# Side-chain changes in a minibinder for DEALK_16500

The target was the nucleoid-associated protein DEALK_16500.

Target sequence: MDFSKVKQAMELKQQLDKIQKELAKIIVEAERGPVKVTANGQQKLISITINPEAVIPAKTKQLEDNILKTINDAMEKAKKESSKQMAGMMGGMGLPGLG

Starting minibinder: SSKEERKALYLFQTKYATMLLILGNGIPAEEFPKLPPDATLEEIKEGAKRTIEIAREKAEGPAKEMAIRILEEVVKDVEADMAAEAQ

Predicted complex (target, then binder):
């Protein structure tokens, strides 16, 4: 058994687990028109808020489109936050096994 | 070390290299091969190779570099393990 490889794998696991826990606590928010969406850094949706004045039966397709676009915006912000946390880990904590 | 211990390490390395790609580049987890705990050495090798392909297609930056280095080491070690087993 190569103990240095086991140690490197364990250290990577600990760093990634820590980042996963931190991402769960980070909140991102997106807004388009009457729609606001929040999610966490793990890309889990938390809330969708719709201005009641935008709830018009004749315009349901427009509202659906805004909801989808706002969700996608929130997901992109969550992905950027994850990449930011990963960059910080790799730049600041060292990268055992990368040589 | 036993074959079971070596396989556990290969699976562990592959899992965390995949996590680097998911978290560092936003690649959906479902794009990556699933390797159960009872995967064979051949299945681990193929899963690691497929993960490298995905990384080369869709990843960039330090997370990609580290993931590919880990996965290439897994492929090399699994191939050596398989060669020793055949003797």
């Amino acid at each position: 058994m190569d103990f240095s490889k086991v140690k490197q794998a364990m250290e990577l696991k600990q760093q990634l687990d820590k980042i996963q826990k931190e991402l769960a606590k980070i909140i991102v928010e997106a807004e388009r028109g009457p729609v606001k969406v929040t999610a966490n850094g793990q890309q889990k949706l938390i809330s969708i808020t719709i201005n009641p004045e935008a709830v018009i039966p004749a315009k349901t397709k427009q509202l659906e489109d805004n909801i989808l676009k706002t969700i996608n915006d929130a997901m992109e912000k969550a992905k950027k936050e994850s990449s930011k946390q990963m960059a910080g880990m790799m730049g600041g904590m060292g990268l055992p096994g990368l040589g | 070390s036993s074959k079971e211990e070596r396989k556990a390490l290969y699976l562990f390395q592959t899992k965390y290299a995949t996590m680097l790609l998911i978290l560092g580049n936003g690649i959906p987890a479902e794009e990556f091969p699933k390797l159960p705990p009872d995967a064979t050495l051949e299945e681990i090798k193929e899963g690691a190779k497929r993960t490298i392909e995905i990384a080369r297609e869709k990843a960039e930056g330090p997370a990609k570099e580290m993931a590919i280095r880990i996965l290439e080491e897994v492929v090399k070690d699994v191939e050596a393990d398989m060669a020793a087993e055949a003797q």

All structures and binding outcomes described here were predicted computationally, and none was measured experimentally.

## Round 1: L9F and P62I

Binder L9, in helix 1, lay against target V6, while P62, in helix 3, met target M90. With L9F and P62I, the modelled complex seemed far more loosely bound than its parent, the starting design. The variant could not be placed reliably, and neither change could be blamed separately.

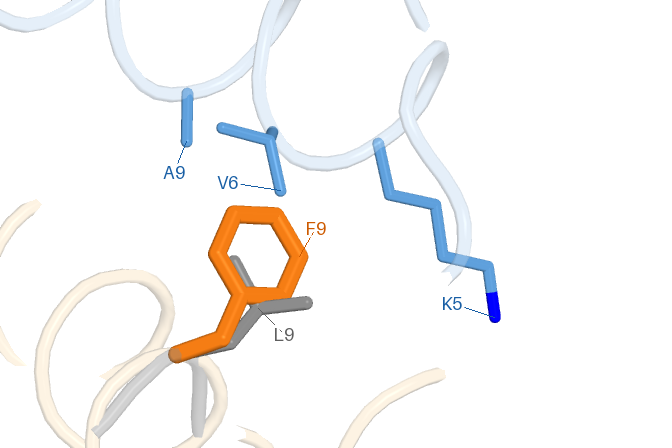
L9F is overlaid on the parent's pose near target K5, V6 and A9, with the old side chain gray, the new one orange and target residues blue. The close-ups each come from a single predicted structure, whose polar contacts are dashed; some don't hold up in repeat predictions, and the text doesn't count them.

## Round 2: E5F

Binder E5, in helix 1, touched target M1. For the E5F variant, the interface was predicted to bind far worse. No dependable arrangement emerged, but an aromatic ring may have been a poor substitute for a charged side chain at this end of the helix.

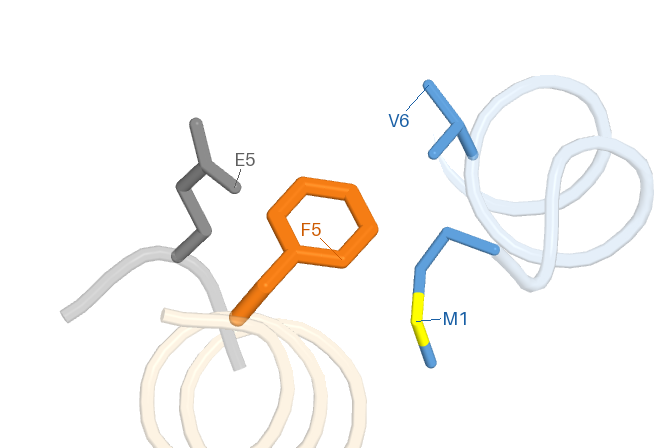
E5F is shown with target M1 and V6.

## Round 3: G24L and R69S

The backbone of binder G24, in helix 1, hydrogen-bonded to target S83, and R69, in helix 3, contacted target L98. Predicted binding after G24L and R69S deteriorated sharply. The binder's position became uncertain; leucine may have crowded a close backbone approach, although shortening R69 could also have mattered.

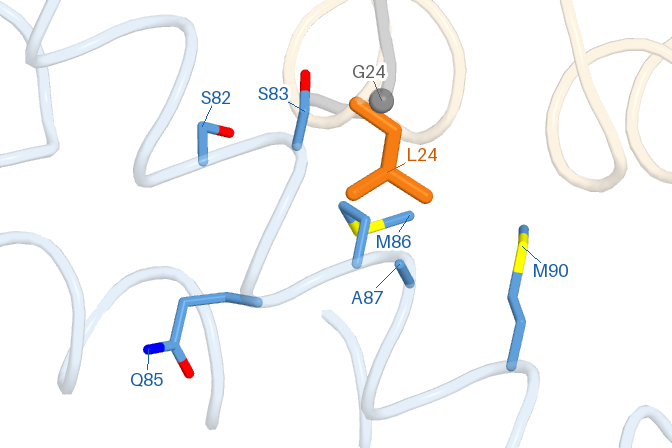
G24L is overlaid on the parent's pose beside target S82, S83 and M86.

## Round 4: E5V and G26W

Binder E5 rested against target M1, whereas loop residue G26 only grazed target K79. Together, E5V and G26W were predicted to give a looser complex than the parent. Both added hydrophobic surface, but without a trustworthy structure the cause remained open.

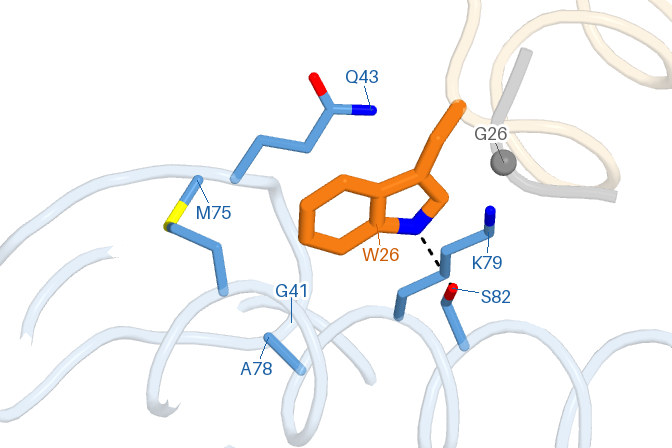
G26W appears with target M75, K79 and S82.

## Round 5: L9W

L9W enlarged the binder leucine that contacted target V6. In this mutant, computed binding was greatly diminished, and no clear binding mode was found. Taken with round 1, this suggested that position 9 accommodated an aliphatic side chain more readily than a ring.

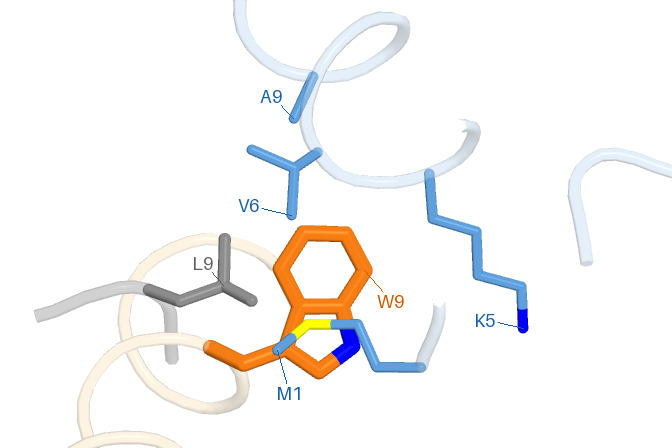
L9W is shown near target K5, V6 and A9.

## Round 6: F12L and G24M

In binder helix 1, F12 covered target A9, M10 and K13, and G24 hydrogen-bonded to target S83. Bearing F12L and G24M, the binder was expected to bind far less strongly. Its placement was unresolved, although the loss again fitted a lack of room at position 24.

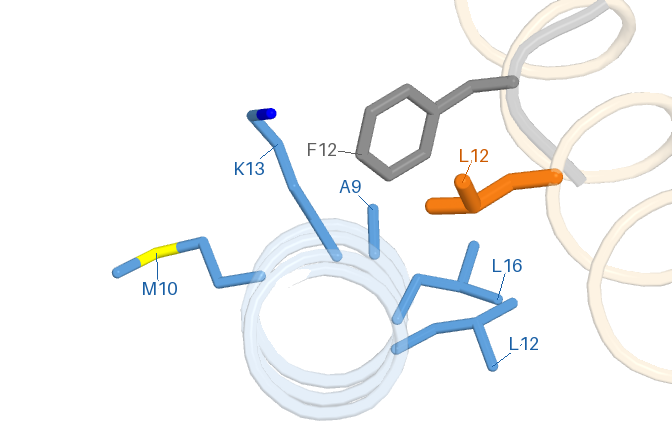
F12L is drawn with target A9, M10 and K13.

## Round 7: Y16F and M19V

Binder Y16 lay across target L12, K13 and L16, and M19, a turn along helix 1, also touched target L16. With Y16F and M19V, the modelled complex seemed much more loosely bound. No contacts could be assigned with confidence. Either the missing hydroxyl or valine's shorter reach and lower helix propensity might have been responsible.

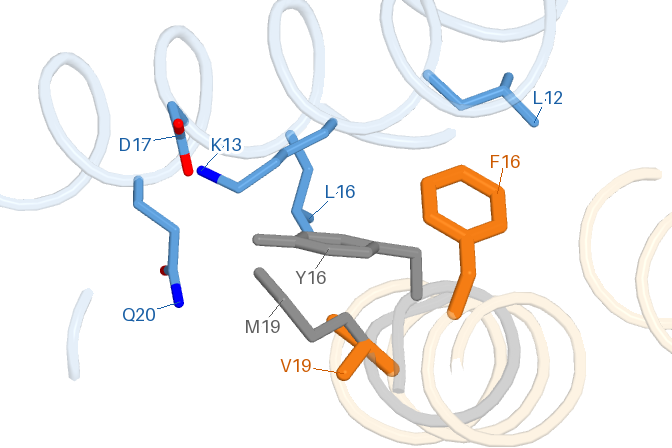
Y16F and M19V appear beside target L12, K13, L16, D17 and Q20.

## Round 8: F12Y and L23Y

Binder F12 contacted target A9, M10 and K13. Further along helix 1, L23 touched target Q20 and M86 and made a backbone hydrogen bond to target S82. For the variant with F12Y and L23Y, the interface was predicted to bind about as well, and the parent was retained.

The binder shifted, bringing Y12 against target A9, L12, K13 and L16, and Y23 against target L23, Q42 and M86. Its N-terminal contacts rearranged, and its L20 left target L12. Gains and losses plausibly cancelled.

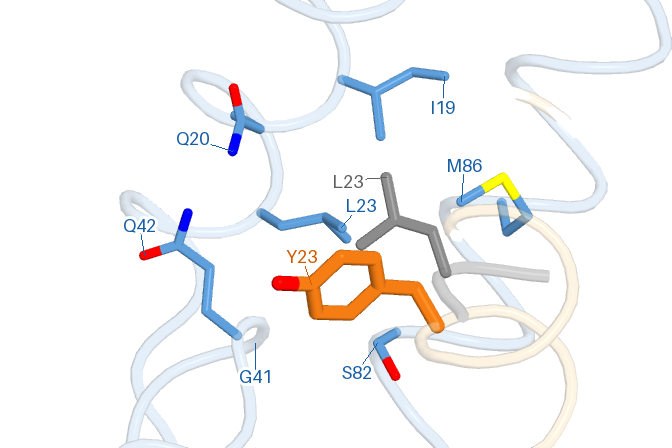
Binder L23Y is shown among target L23, Q42, S82 and M86.

## Round 9: L23P

L23P replaced the binder leucine that engaged target Q20, S82 and M86. Predicted binding after this change deteriorated greatly, leaving no credible docking. Proline lacks an amide hydrogen and restricts the backbone, so it probably distorted the end of helix 1.

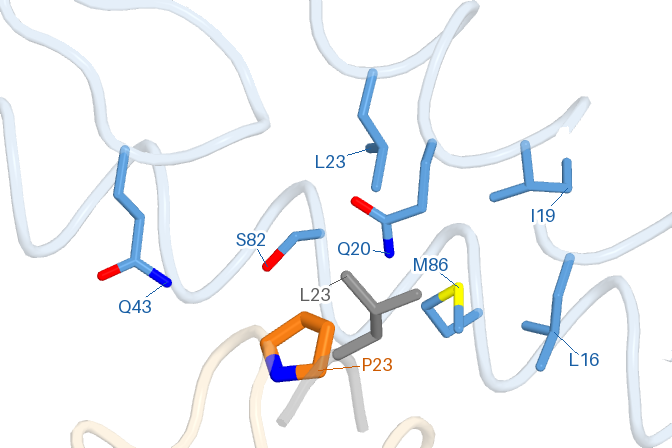
L23P appears with target Q20, S82 and M86.

## Round 10: S1L and A63L

The binder's terminal S1 touched target M1 and hydrogen-bonded to its backbone, while A63, in helix 3, scarcely reached target M90. The prediction flagged S1L with A63L as probably far looser than the parent. The geometry was uncertain, so loss of the serine hydroxyl could not be distinguished from crowding at position 63.

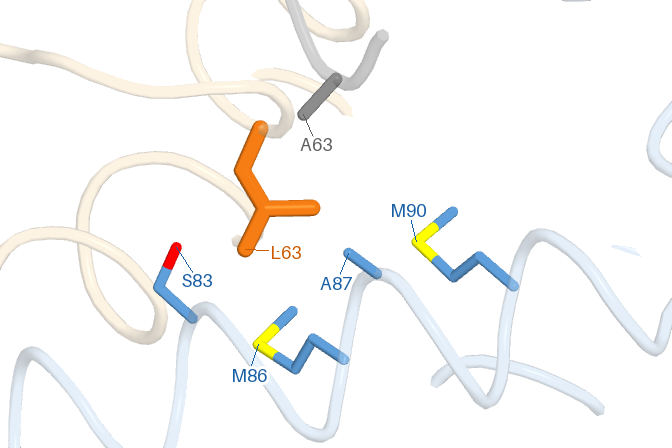
A63L is drawn near target M86, A87 and M90.

## Round 11: S1L and L20W

S1L, beside target M1, was now paired with L20W, in helix 1, where leucine contacted target L12 and L16. The mutant's computed binding was greatly diminished, and its orientation was poorly defined. Tryptophan may have been too large, but S1L, shared with the previous round, was equally suspect.

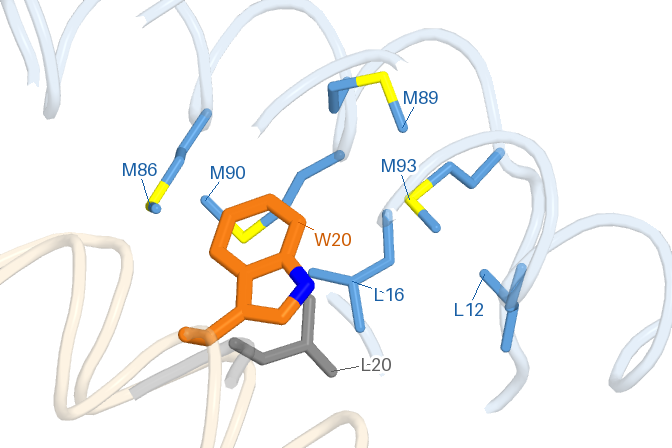
L20W is shown among target L12, L16, M86, M89 and M90.

## Round 12: M19R

The parent was still the starting design, whose M19 lay against target L16. Bearing M19R, the binder was predicted to bind more strongly, and it became the parent.

R19 still touched target L16, and added a salt bridge to target D17 and a hydrogen bond to target Q20. Binder L9 also reached target K5, while binder L23 left target Q20. Arginine probably suited this boundary between nonpolar and polar surface because its stem could pack as methionine had while its charged tip paired with the aspartate.

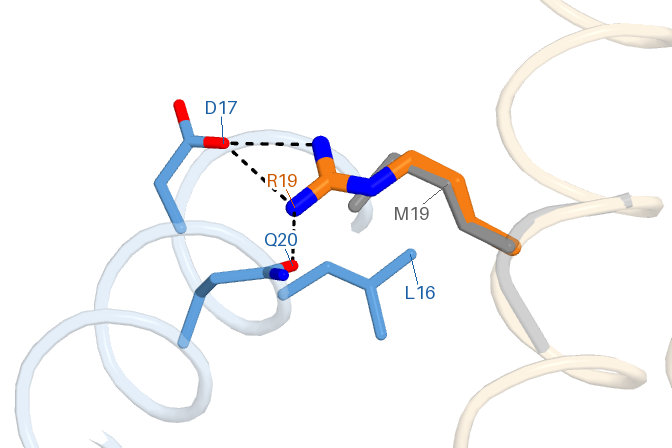
M19R appears with target L16, D17 and Q20.

## Round 13: F12L and P62R

Binder F12 spanned target A9, M10 and K13, and P62 touched target M90. With F12L and P62R, the modelled complex seemed more tightly bound, and both were carried forward.

Binder L12 reached only target A9, whereas R62 kept the contact with target M90 and hydrogen-bonded to its backbone. That bond may have helped, though the changes were not separated. The acceptance of F12L here pointed to G24M as the likelier problem in round 6.

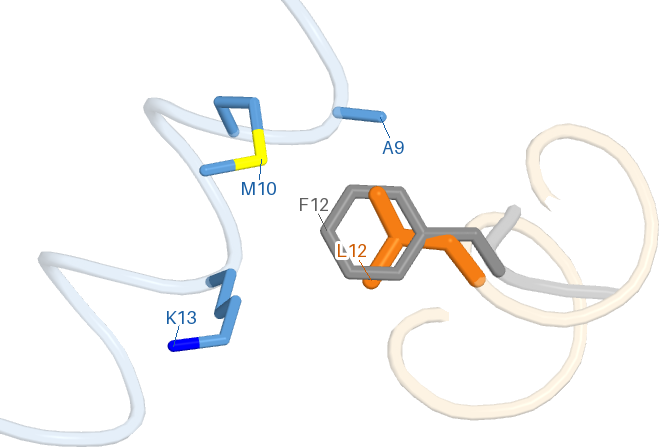
F12L is shown beside target A9, M10 and K13.

## Round 14: Q13V and R62Y

Binder Q13, in helix 1, lightly brushed target K5 and A9, while R62 engaged target M90. For the variant with Q13V and R62Y, the interface was predicted to bind worse, and neither was kept.

V13 remained peripheral. Y62 preserved the hydrogen bond and contacted target M86, A87 and M90, but the binder moved. Despite gains elsewhere, its L12 left target A9, its L20 left target L12, and its G24 lost the bond to target S83. The extra packing apparently did not compensate for these losses along helix 1.

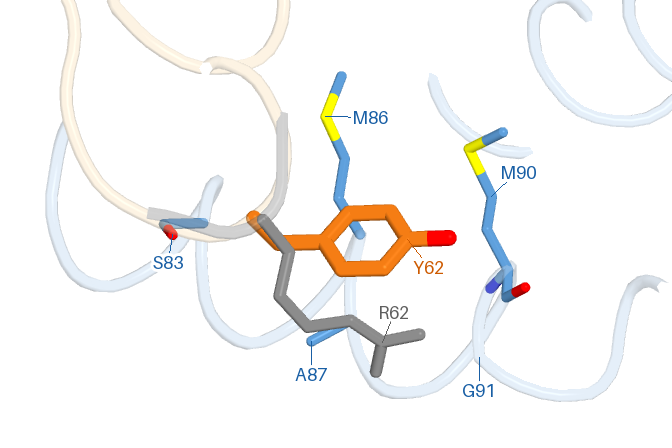
R62Y is shown near target M86, A87 and M90, with the parent overlaid on the new pose.

## Round 15: R6D

Binder R6, early in helix 1, made only glancing contact with target M1. Predicted binding after R6D remained comparable, so the parent stood. D6 hydrogen-bonded to the backbone of target M1, but at the interface edge such a bond may have offered little over bonding to water.

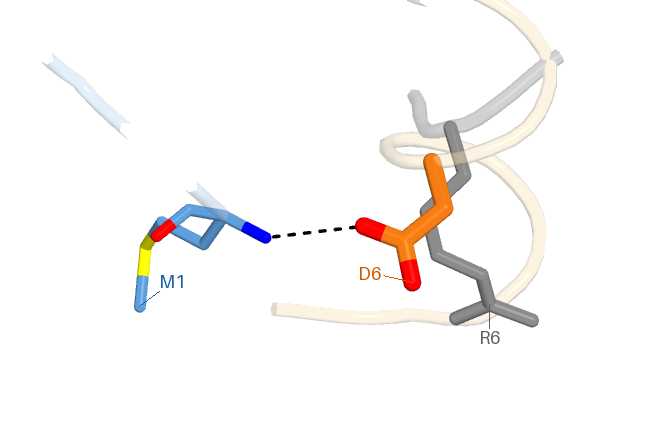
R6D is drawn with target M1.

## Round 16: L23I

Binder L23 contacted target M86 and made a backbone hydrogen bond to target S82. The prediction marked L23I as probably looser than the parent, and it was dropped.

I23 kept both interactions and reached target L16, while binder L20 gained target M86. The contacts therefore did not explain the loss, although branching next to the backbone may have strained the helix end.

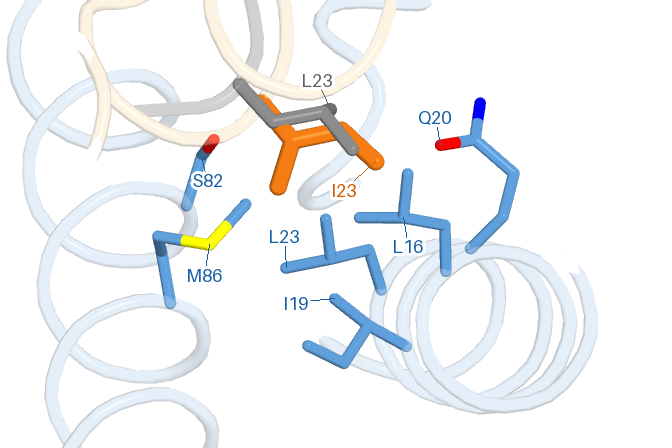
L23I appears beside target L16, S82 and M86.

## Round 17: Y16I

Y16I replaced the binder tyrosine lying across target L12, K13 and L16. Computed binding was enhanced, and this mutant became the parent.

I16 contacted target A9, L12 and K13. Binder R69 regained contact with target L98, while binder L20 parted from target L12. A compact aliphatic group seemed to fit the target helix better, and the dispensable hydroxyl made M19V the more plausible liability in round 7.

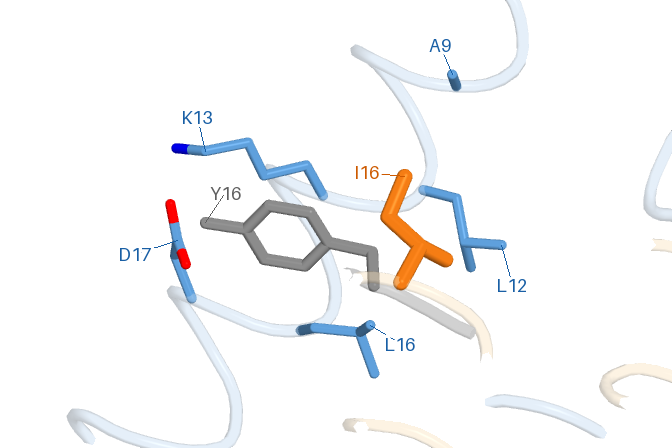
Y16I is shown with target A9, L12, K13 and L16.

## Round 18: L20F and R69K

Binder L20 now touched only target L16, and R69 met target L98. Bearing L20F and R69K, the binder was expected to bind more strongly, and both changes were kept.

F20 bridged target L12 and L16 on one helix and M86, M89 and M90 on another, while K69 contacted target G97. Flexible methionines pack well around aromatic rings, so better filling of this site was a plausible explanation, although K69 could also have contributed.

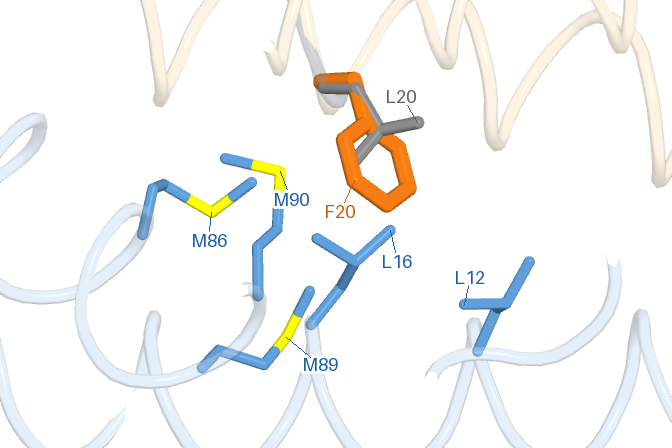
L20F is drawn among target L12, L16, M86, M89 and M90.

## The design with F12L, Y16I, M19R, L20F, P62R and R69K

The design from round 18 was the best overall, with a confidently modelled interface and far better predicted binding than the start.

Final minibinder: SSKEERKALYLLQTKIATRFLILGNGIPAEEFPKLPPDATLEEIKEGAKRTIEIAREKAEGRAKEMAIKILEEVVKDVEADMAAEAQ

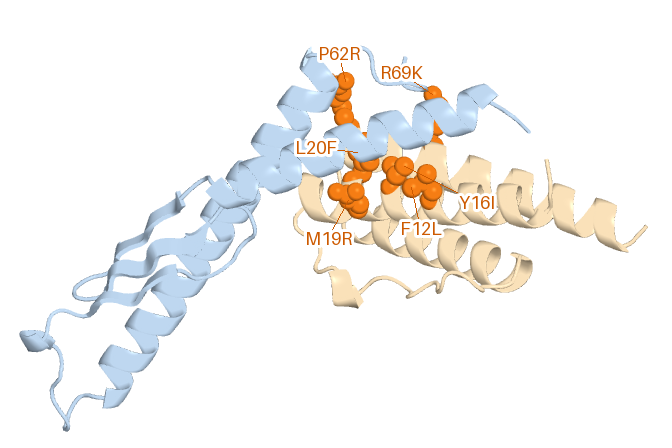
The whole final complex is shown with the target pale blue, the binder pale orange and side chains differing from the start as orange spheres.

The predictions favored a hydrophobic face on binder helix 1, with aliphatic L9, L12 and I16 along the target's N-terminal helix and aromatic F20 between its leucines and methionines. Polar interactions bordered this face: binder R19 paired with target D17, and R62 bonded to the backbone of target M90. Binder L23 and G24 held backbone hydrogen bonds to target S82 and S83. In binder helix 3, M66 supplied packing, and E73 and D77 formed salt bridges with target K5, though these were never varied.

The predictions disfavored phenylalanine at binder position 5, tryptophan at 9, and proline or isoleucine at 23. Bulky replacements for G24 and leucine at position 1 also fared poorly, but only paired changes tested them. Overall, they favored side chains matched in size and charge to the local surface, with the end of helix 1 left undisturbed.